Interviewer: The target is a GIY-YIG domain-containing protein from Pseudomonadota.

Target sequence: MTTASTEQPWFVYLLLCRSGRIYTGVTPGLDHRMKAHKTGRGALFTKMDPPVRLLAAKPFASKGEALQIERQVKGVGAQHKLTLARIWSEQHPVDQATQDRLALA

Starting minibinder: MSPRAFAKLVLATRPHEDQAALRAVRRALRDPDVSPRFRRHLRTIRALLRRRMVRRARAAGISPAEALQ

Computed backbone of the complex, before any changes:
């Protein structure tokens, strides 16, 4: 017997960084990834330009789908990313506990 | 990226998320700080969302007017 509805989602997320630039990433675990970004272990981009706020995170059914979306989002300009963040955060509000992981930088 | 290509990225969503997306787009269109260029993008997204929601409502036998509330 299988429980097909319990698959782990993969999130595509948007981080506002100190310079005003927006970092796009993908992860199966938002809390763990936000801690890594806070401590400079998340990515070279966010080590060089520390994150200040998680703007949005949207779950996708599979890693492959999330990676495809991440690739497209990385290719758009900042105004498009901000618009996407506005839409995604209405669909999937950012959990305050997850947001707090960045705020303790 | 064109307004239509960006709208397709936005619309890479599941159907039950369309109401929340439409709410967010409507709210953004009321924001005076949104540039004229991005208002055009938002109107394109709104139009495509409404069309997809109407098409889905008709297929399910639901009134389009109720689906767009």
């Amino acid at each position: 017997m299988t429980t097909a509805s319990t698959e782990q989602p993969w999130f595509v997320y948007l981080l506002l960084c100190r310079s005003g630039r927006i970092y796009t990433g993908v992860t199966p675990g938002l809390d763990h990834r936000m801690k890594a970004h806070k401590t400079g272990r998340g990515a070279l981009f966010t080590k060089m330009d520390p994150p200040v706020r998680l703007l949005a995170a949207k779950p996708f059914a599979s890693k492959g789908e999330a990676l495809q979306i991440e690739r497209q989002v990385k290719g758009v300009g900042a105004q498009h990313k901000l618009t996407l963040a506005r839409i995604w955060s209405e669909q999937h509000p950012v959990d305050q506990a997850t947001q707090d992981r960045l705020a303790l930088a | 990226m064109s307004p239509r290509a960006f709208a397709k990225l936005v619309l890479a969503t599941r159907p039950h998320e369309d109401q929340a997306a439409l709410r967010a787009v409507r709210r953004a269109l009321r924001d005076p700080d949104v540039s004229p260029r991005f208002r055009r993008h938002l109107r394109t997204i709104r139009a495509l969302l409404r069309r997809r929601m109407v098409r889905r409502a008709r297929a399910a036998g639901i009134s389009p007017a109720e689906a767009l509330q």

Designer: All structures and binding outcomes here are predictions, with no experimental measurements behind them.

Interviewer: What does E17→Q + A21→S do to the binder?

Designer: It ranks worse than the start, our reference. Binder loop residue E17 originally forms a salt bridge with target K58 and hydrogen bonds with target Q91 and H92, while binder A21 grazes target I87 and Q91. The variant has no reliable placement. Losing the charge pair may matter, but the mutations cannot be separated.

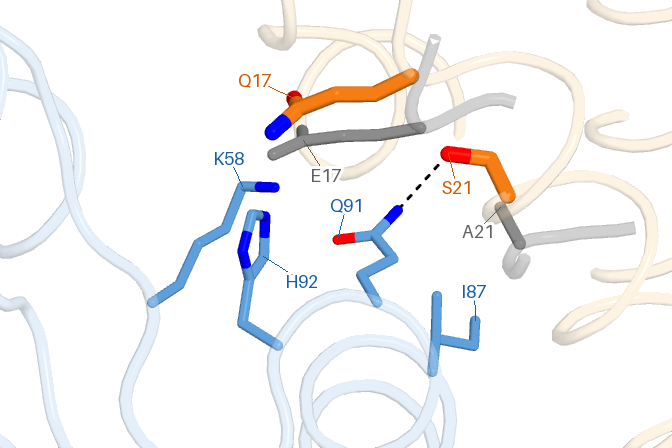
E17→Q + A21→S near target K58, I87, Q91 and H92, with old side chains gray, new ones orange and target residues blue. Dashes in these pictures mark polar contacts in a single prediction; the description keeps to bonds found in a majority of the models.

Interviewer: How about F6→I + A24→S?

Designer: That pair is predicted to be damaging. F6, in the binder's first helix, rests against target H80, T83 and L84; A24, in its second, meets target I87 and E90. The new contacts are uncertain. Either removing the ring or putting a hydroxyl beside a nonpolar surface could be responsible.

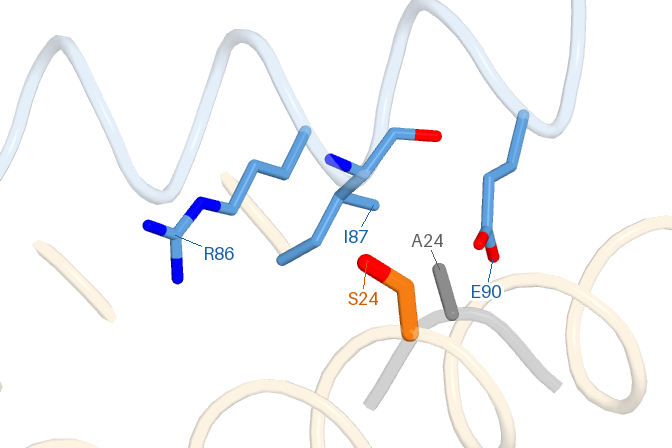
A24→S beside target R86, I87 and E90.

Interviewer: And H16→N + A24→V?

Designer: This variant ranks better and becomes the reference. Binder loop position 16 makes no lasting contact with either side chain. Binder V24 keeps alanine's contacts and also reaches target R86, although R86 loses its salt bridge to binder D31. Fuller packing plausibly helps, but this pair alone cannot establish that.

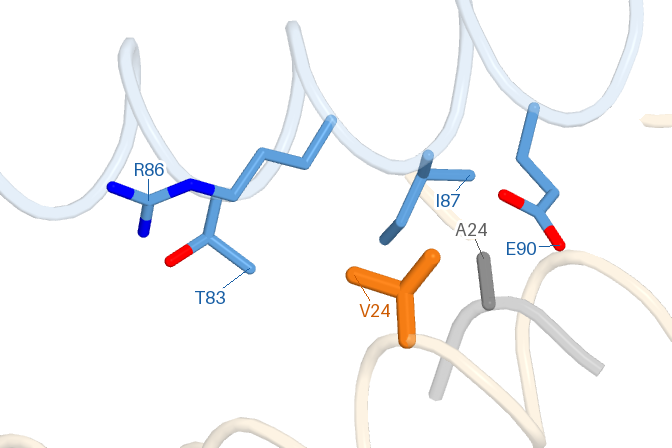
A24→V among target T83, R86, I87 and E90.

Interviewer: What happens with F38→H + L42→H?

Designer: It ranks worse. In the binder's third helix, F38 lies against target Q79, H80 and T83, and L42 just brushes T83. With the histidines, no dependable complex emerges, suggesting that at least one position needs a nonpolar side chain.

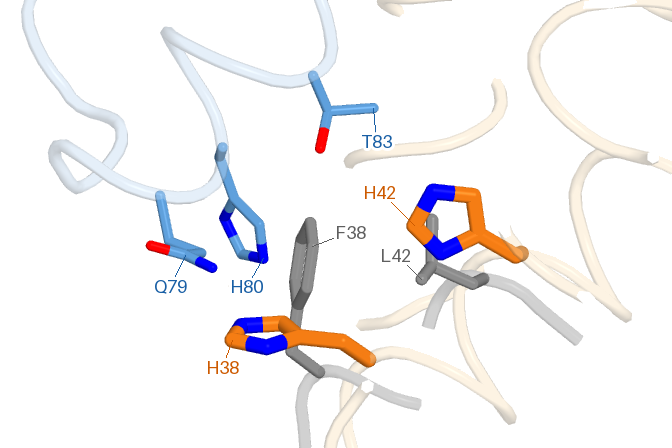
F38→H + L42→H with target Q79, H80 and T83.

Interviewer: What about F6→M?

Designer: The prediction is that it is severely damaging. Binder F6 contacts target H80 and T83 in the reference, whereas the variant cannot be placed with confidence. Methionine is also hydrophobic, so the flat, rigid shape of the ring probably matters.

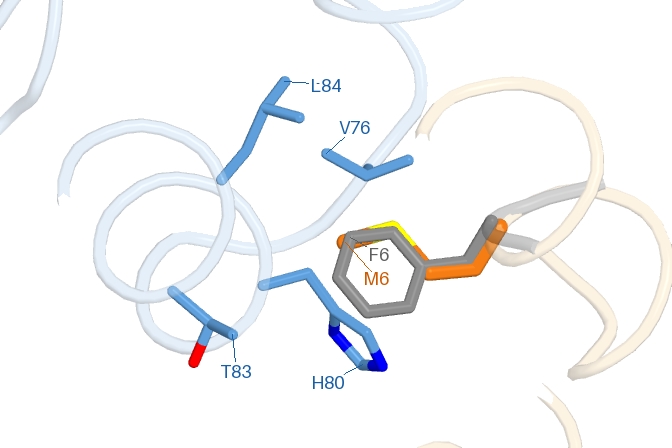
F6→M near target V76, H80, T83 and L84.

Interviewer: And L42→N?

Designer: It ranks far worse, leaving the binding arrangement uncertain. The marginal contact between binder L42 and target T83 hardly explains that. Leucine may support the binder's own helical packing, which small, polar asparagine would do poorly.

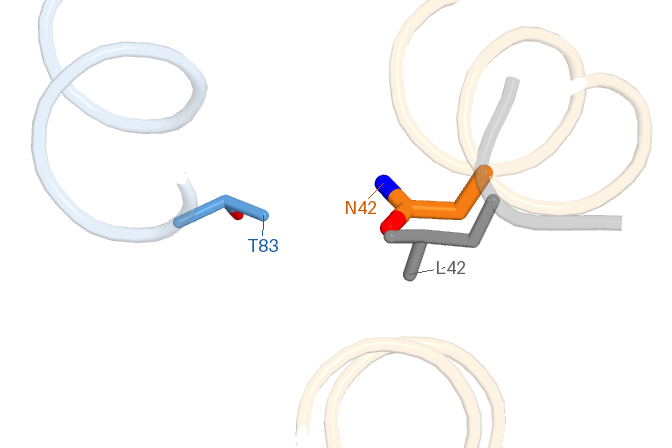
L42→N beside target T83.

Interviewer: How does F38→Y fare?

Designer: Worse than the reference. The binder's tyrosine retains packing against target Q79, H80 and T83 and adds a hydrogen bond to T83. The contacts don't explain the decline, though the bond may not repay the cost of taking a hydroxyl out of water.

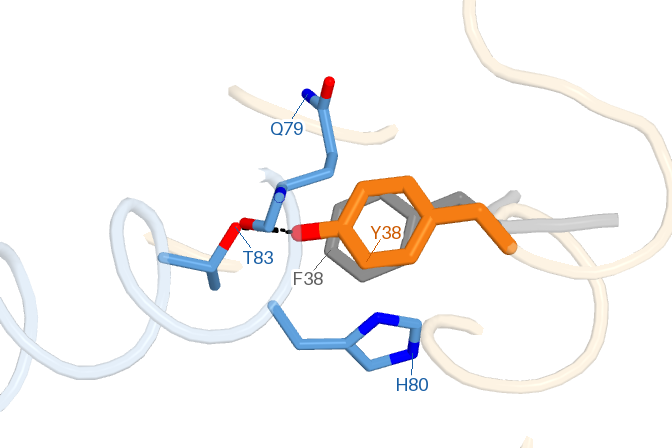
F38→Y against target Q79, H80 and T83.

Interviewer: What about T13→E + F38→L?

Designer: The pair is predicted to be tolerated, ranking about the same, and is not carried forward. T13, in the binder's first helix, skims target K58 and Q91; glutamate finds no stable partner. Binder L38 keeps target Q79 and H80 but loses T83. Elsewhere, binder L9 and V10 gain backbone hydrogen bonds to target W88 and Q91, respectively, while binder E17 loses its links to target K58 and H92. Gains and losses may cancel.

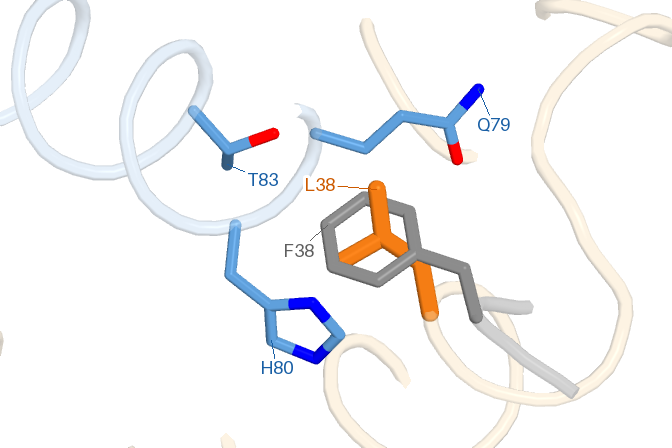
F38→L alongside target Q79, H80 and T83.

Interviewer: And V10→M?

Designer: That ranks far worse. V10, in the binder's first helix, sits against target I87, and methionine yields no trustworthy pose. I infer that this space suits a compact side chain better than a long one.

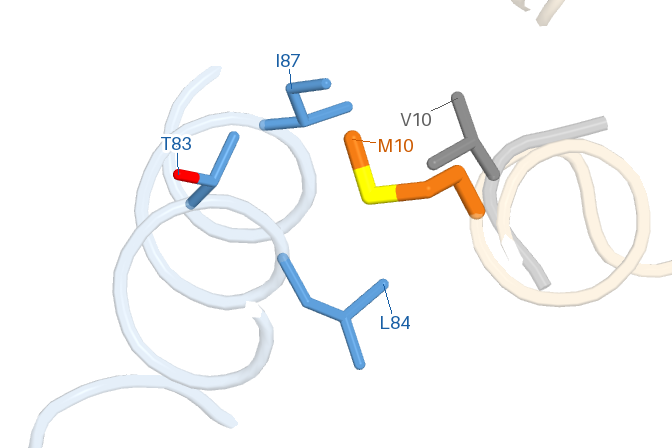
V10→M near target T83, L84 and I87.

Interviewer: What does V24→A do?

Designer: It is predicted to be damaging. Binder A24 still meets target I87 and E90 but no longer reaches R86, and extra packing by binder F6 and V25 apparently doesn't compensate. Because binder N16 stays, this reversal isolates valine's benefit, probably a fuller fit against the target helix.

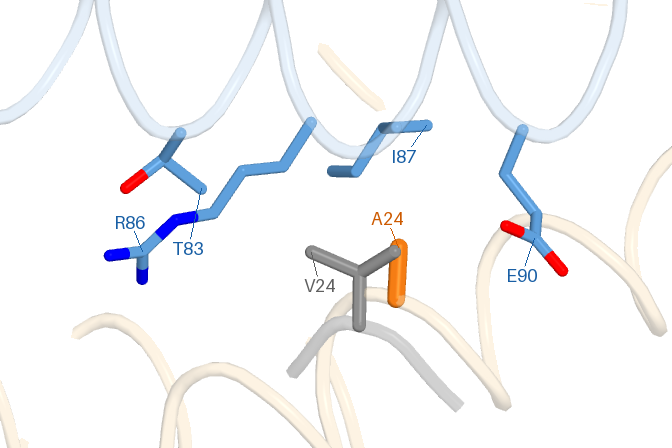
V24→A among target T83, R86, I87 and E90.

Interviewer: How about A21→E?

Designer: This variant ranks far worse. A21, in the binder's second helix, only lightly touches target I87 and Q91, and glutamate's contacts cannot be assigned reliably. There may be little room for bulk or polarity here, consistent with the earlier serine-containing pair.

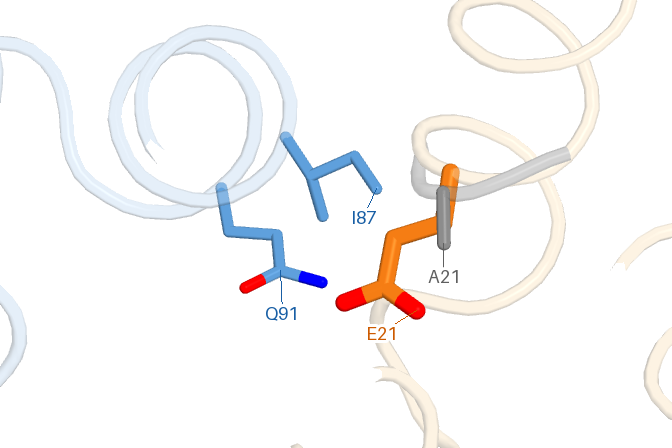
A21→E near target I87 and Q91, with the variant laid onto the earlier design's pose.

Interviewer: And R14→F?

Designer: It ranks far better and is the new reference. Binder loop residue R14 merely grazes target H92, whereas phenylalanine nestles against target K58, I87 and W88. The pose shifts: binder F6 gains target L84, and binder T13 gains target I69 and a backbone hydrogen bond to K58, while binder L9 leaves target I69 and L84. The ring likely covers a hydrophobic patch that charged arginine leaves underused.

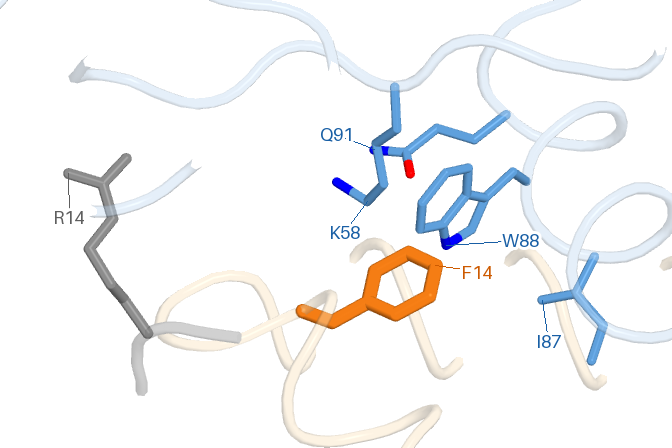
R14→F with target K58, I87, W88 and Q91, the old binder laid onto the new pose.

Interviewer: What happens with A28→L?

Designer: It is predicted to be advantageous, so it joins the reference. A28, in the binder's second helix, has no consistent target contact; leucine reaches target I87 and E90. Binder F14 and E17 also gain contacts with target Q91, though binder T13 loses its backbone bond to target K58. The longer side chain plausibly extends the packed surface.

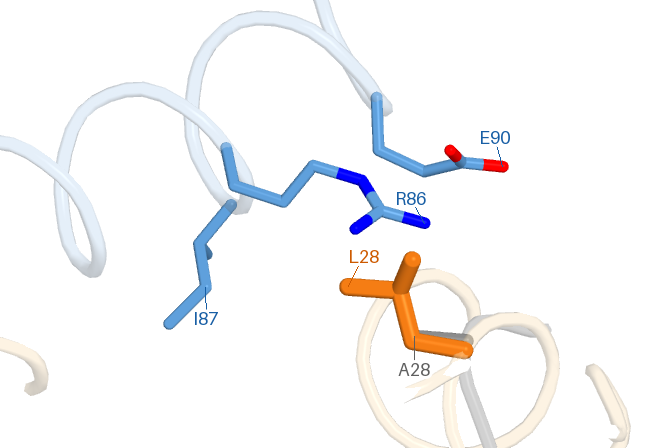
A28→L beside target R86, I87 and E90.

Interviewer: What about F6→A?

Designer: It ranks worse. Binder F6 spans target H80, T83 and L84, but alanine retains only H80. The binder shifts, bringing its T13 and F14 onto target L84 and moving its V10 from target I87 to H80. That rearrangement seems an incomplete substitute for the ring.

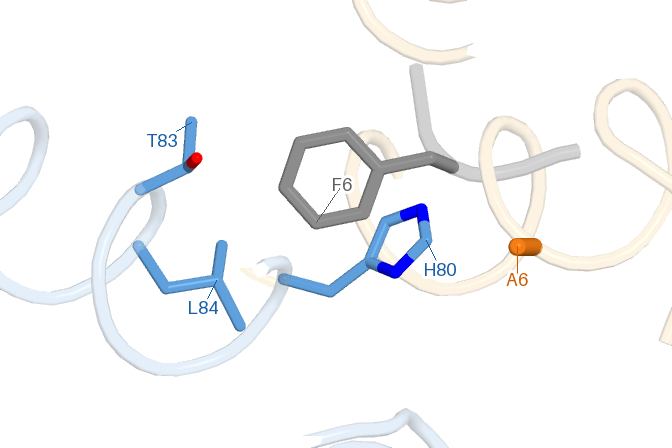
F6→A against target H80, T83 and L84.

Interviewer: And M1→H?

Designer: The mutation is predicted to be tolerated, with about the same ranking, so the reference stays. At the binder's tip, M1 touches target V76 and H80, while histidine keeps only V76. The lost contact appears to contribute little.

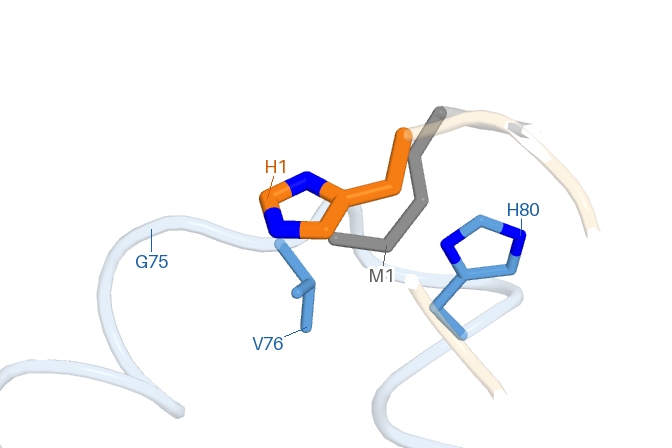
M1→H near target G75, V76 and H80.

Interviewer: How does T13→M fare?

Designer: It ranks worse. Binder T13 packs against target I69 and W88 and hydrogen-bonds to W88. Methionine adds target F60 and L84 but gives up that bond. Meanwhile, binder V10 loses target I87, and binder F14 loses target W88. The extra bulk may disturb its neighbours' fit.

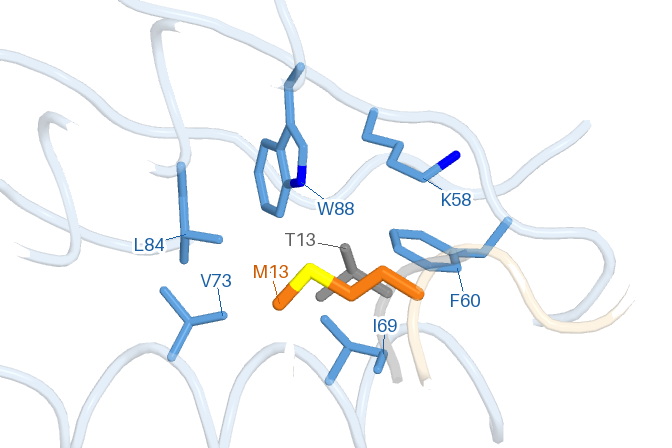
T13→M among target K58, F60, I69, V73, L84 and W88.

Interviewer: Which design is best overall?

Designer: The one carrying R14→F + H16→N + A24→V + A28→L. It ranks far better than the start, and its interface is predicted with confidence.

Final sequence: MSPRAFAKLVLATFPNEDQAALRVVRRLLRDPDVSPRFRRHLRTIRALLRRRMVRRARAAGISPAEALQ

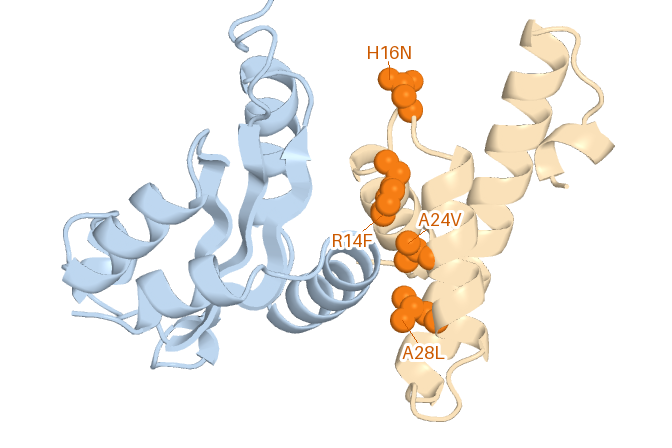
The whole final complex, with the target pale blue, the binder pale orange and side chains that differ from the start as orange spheres.

Interviewer: What does this target want from a binder?

Designer: The predictions favor well-fitted nonpolar side chains along the target's helical surface from H80 to Q91. On the binder, that means phenylalanine at 6 against target H80, T83 and L84, and at 14 against target K58, I87 and W88. Binder V10 and L28 cover target I87, while binder V24 ends up against target E90 and Q91. Binder F38 and L42 also meet target I87 in the final complex; leucine at 38 is tolerated in an earlier paired variant.

Around this core, the favored design has a hydrogen bond from binder T13 to target W88, and salt bridges from binder E17, R27 and D31 to target K58, E90 and R86, respectively, though their individual contributions are not isolated.

The predictions argue against removing the binder's ring at 6, putting methionine at 10 or 13, shrinking 24, or adding polarity at 21, 38 or 42. Extra size appears useful where it reaches uncovered target surface without displacing its neighbours.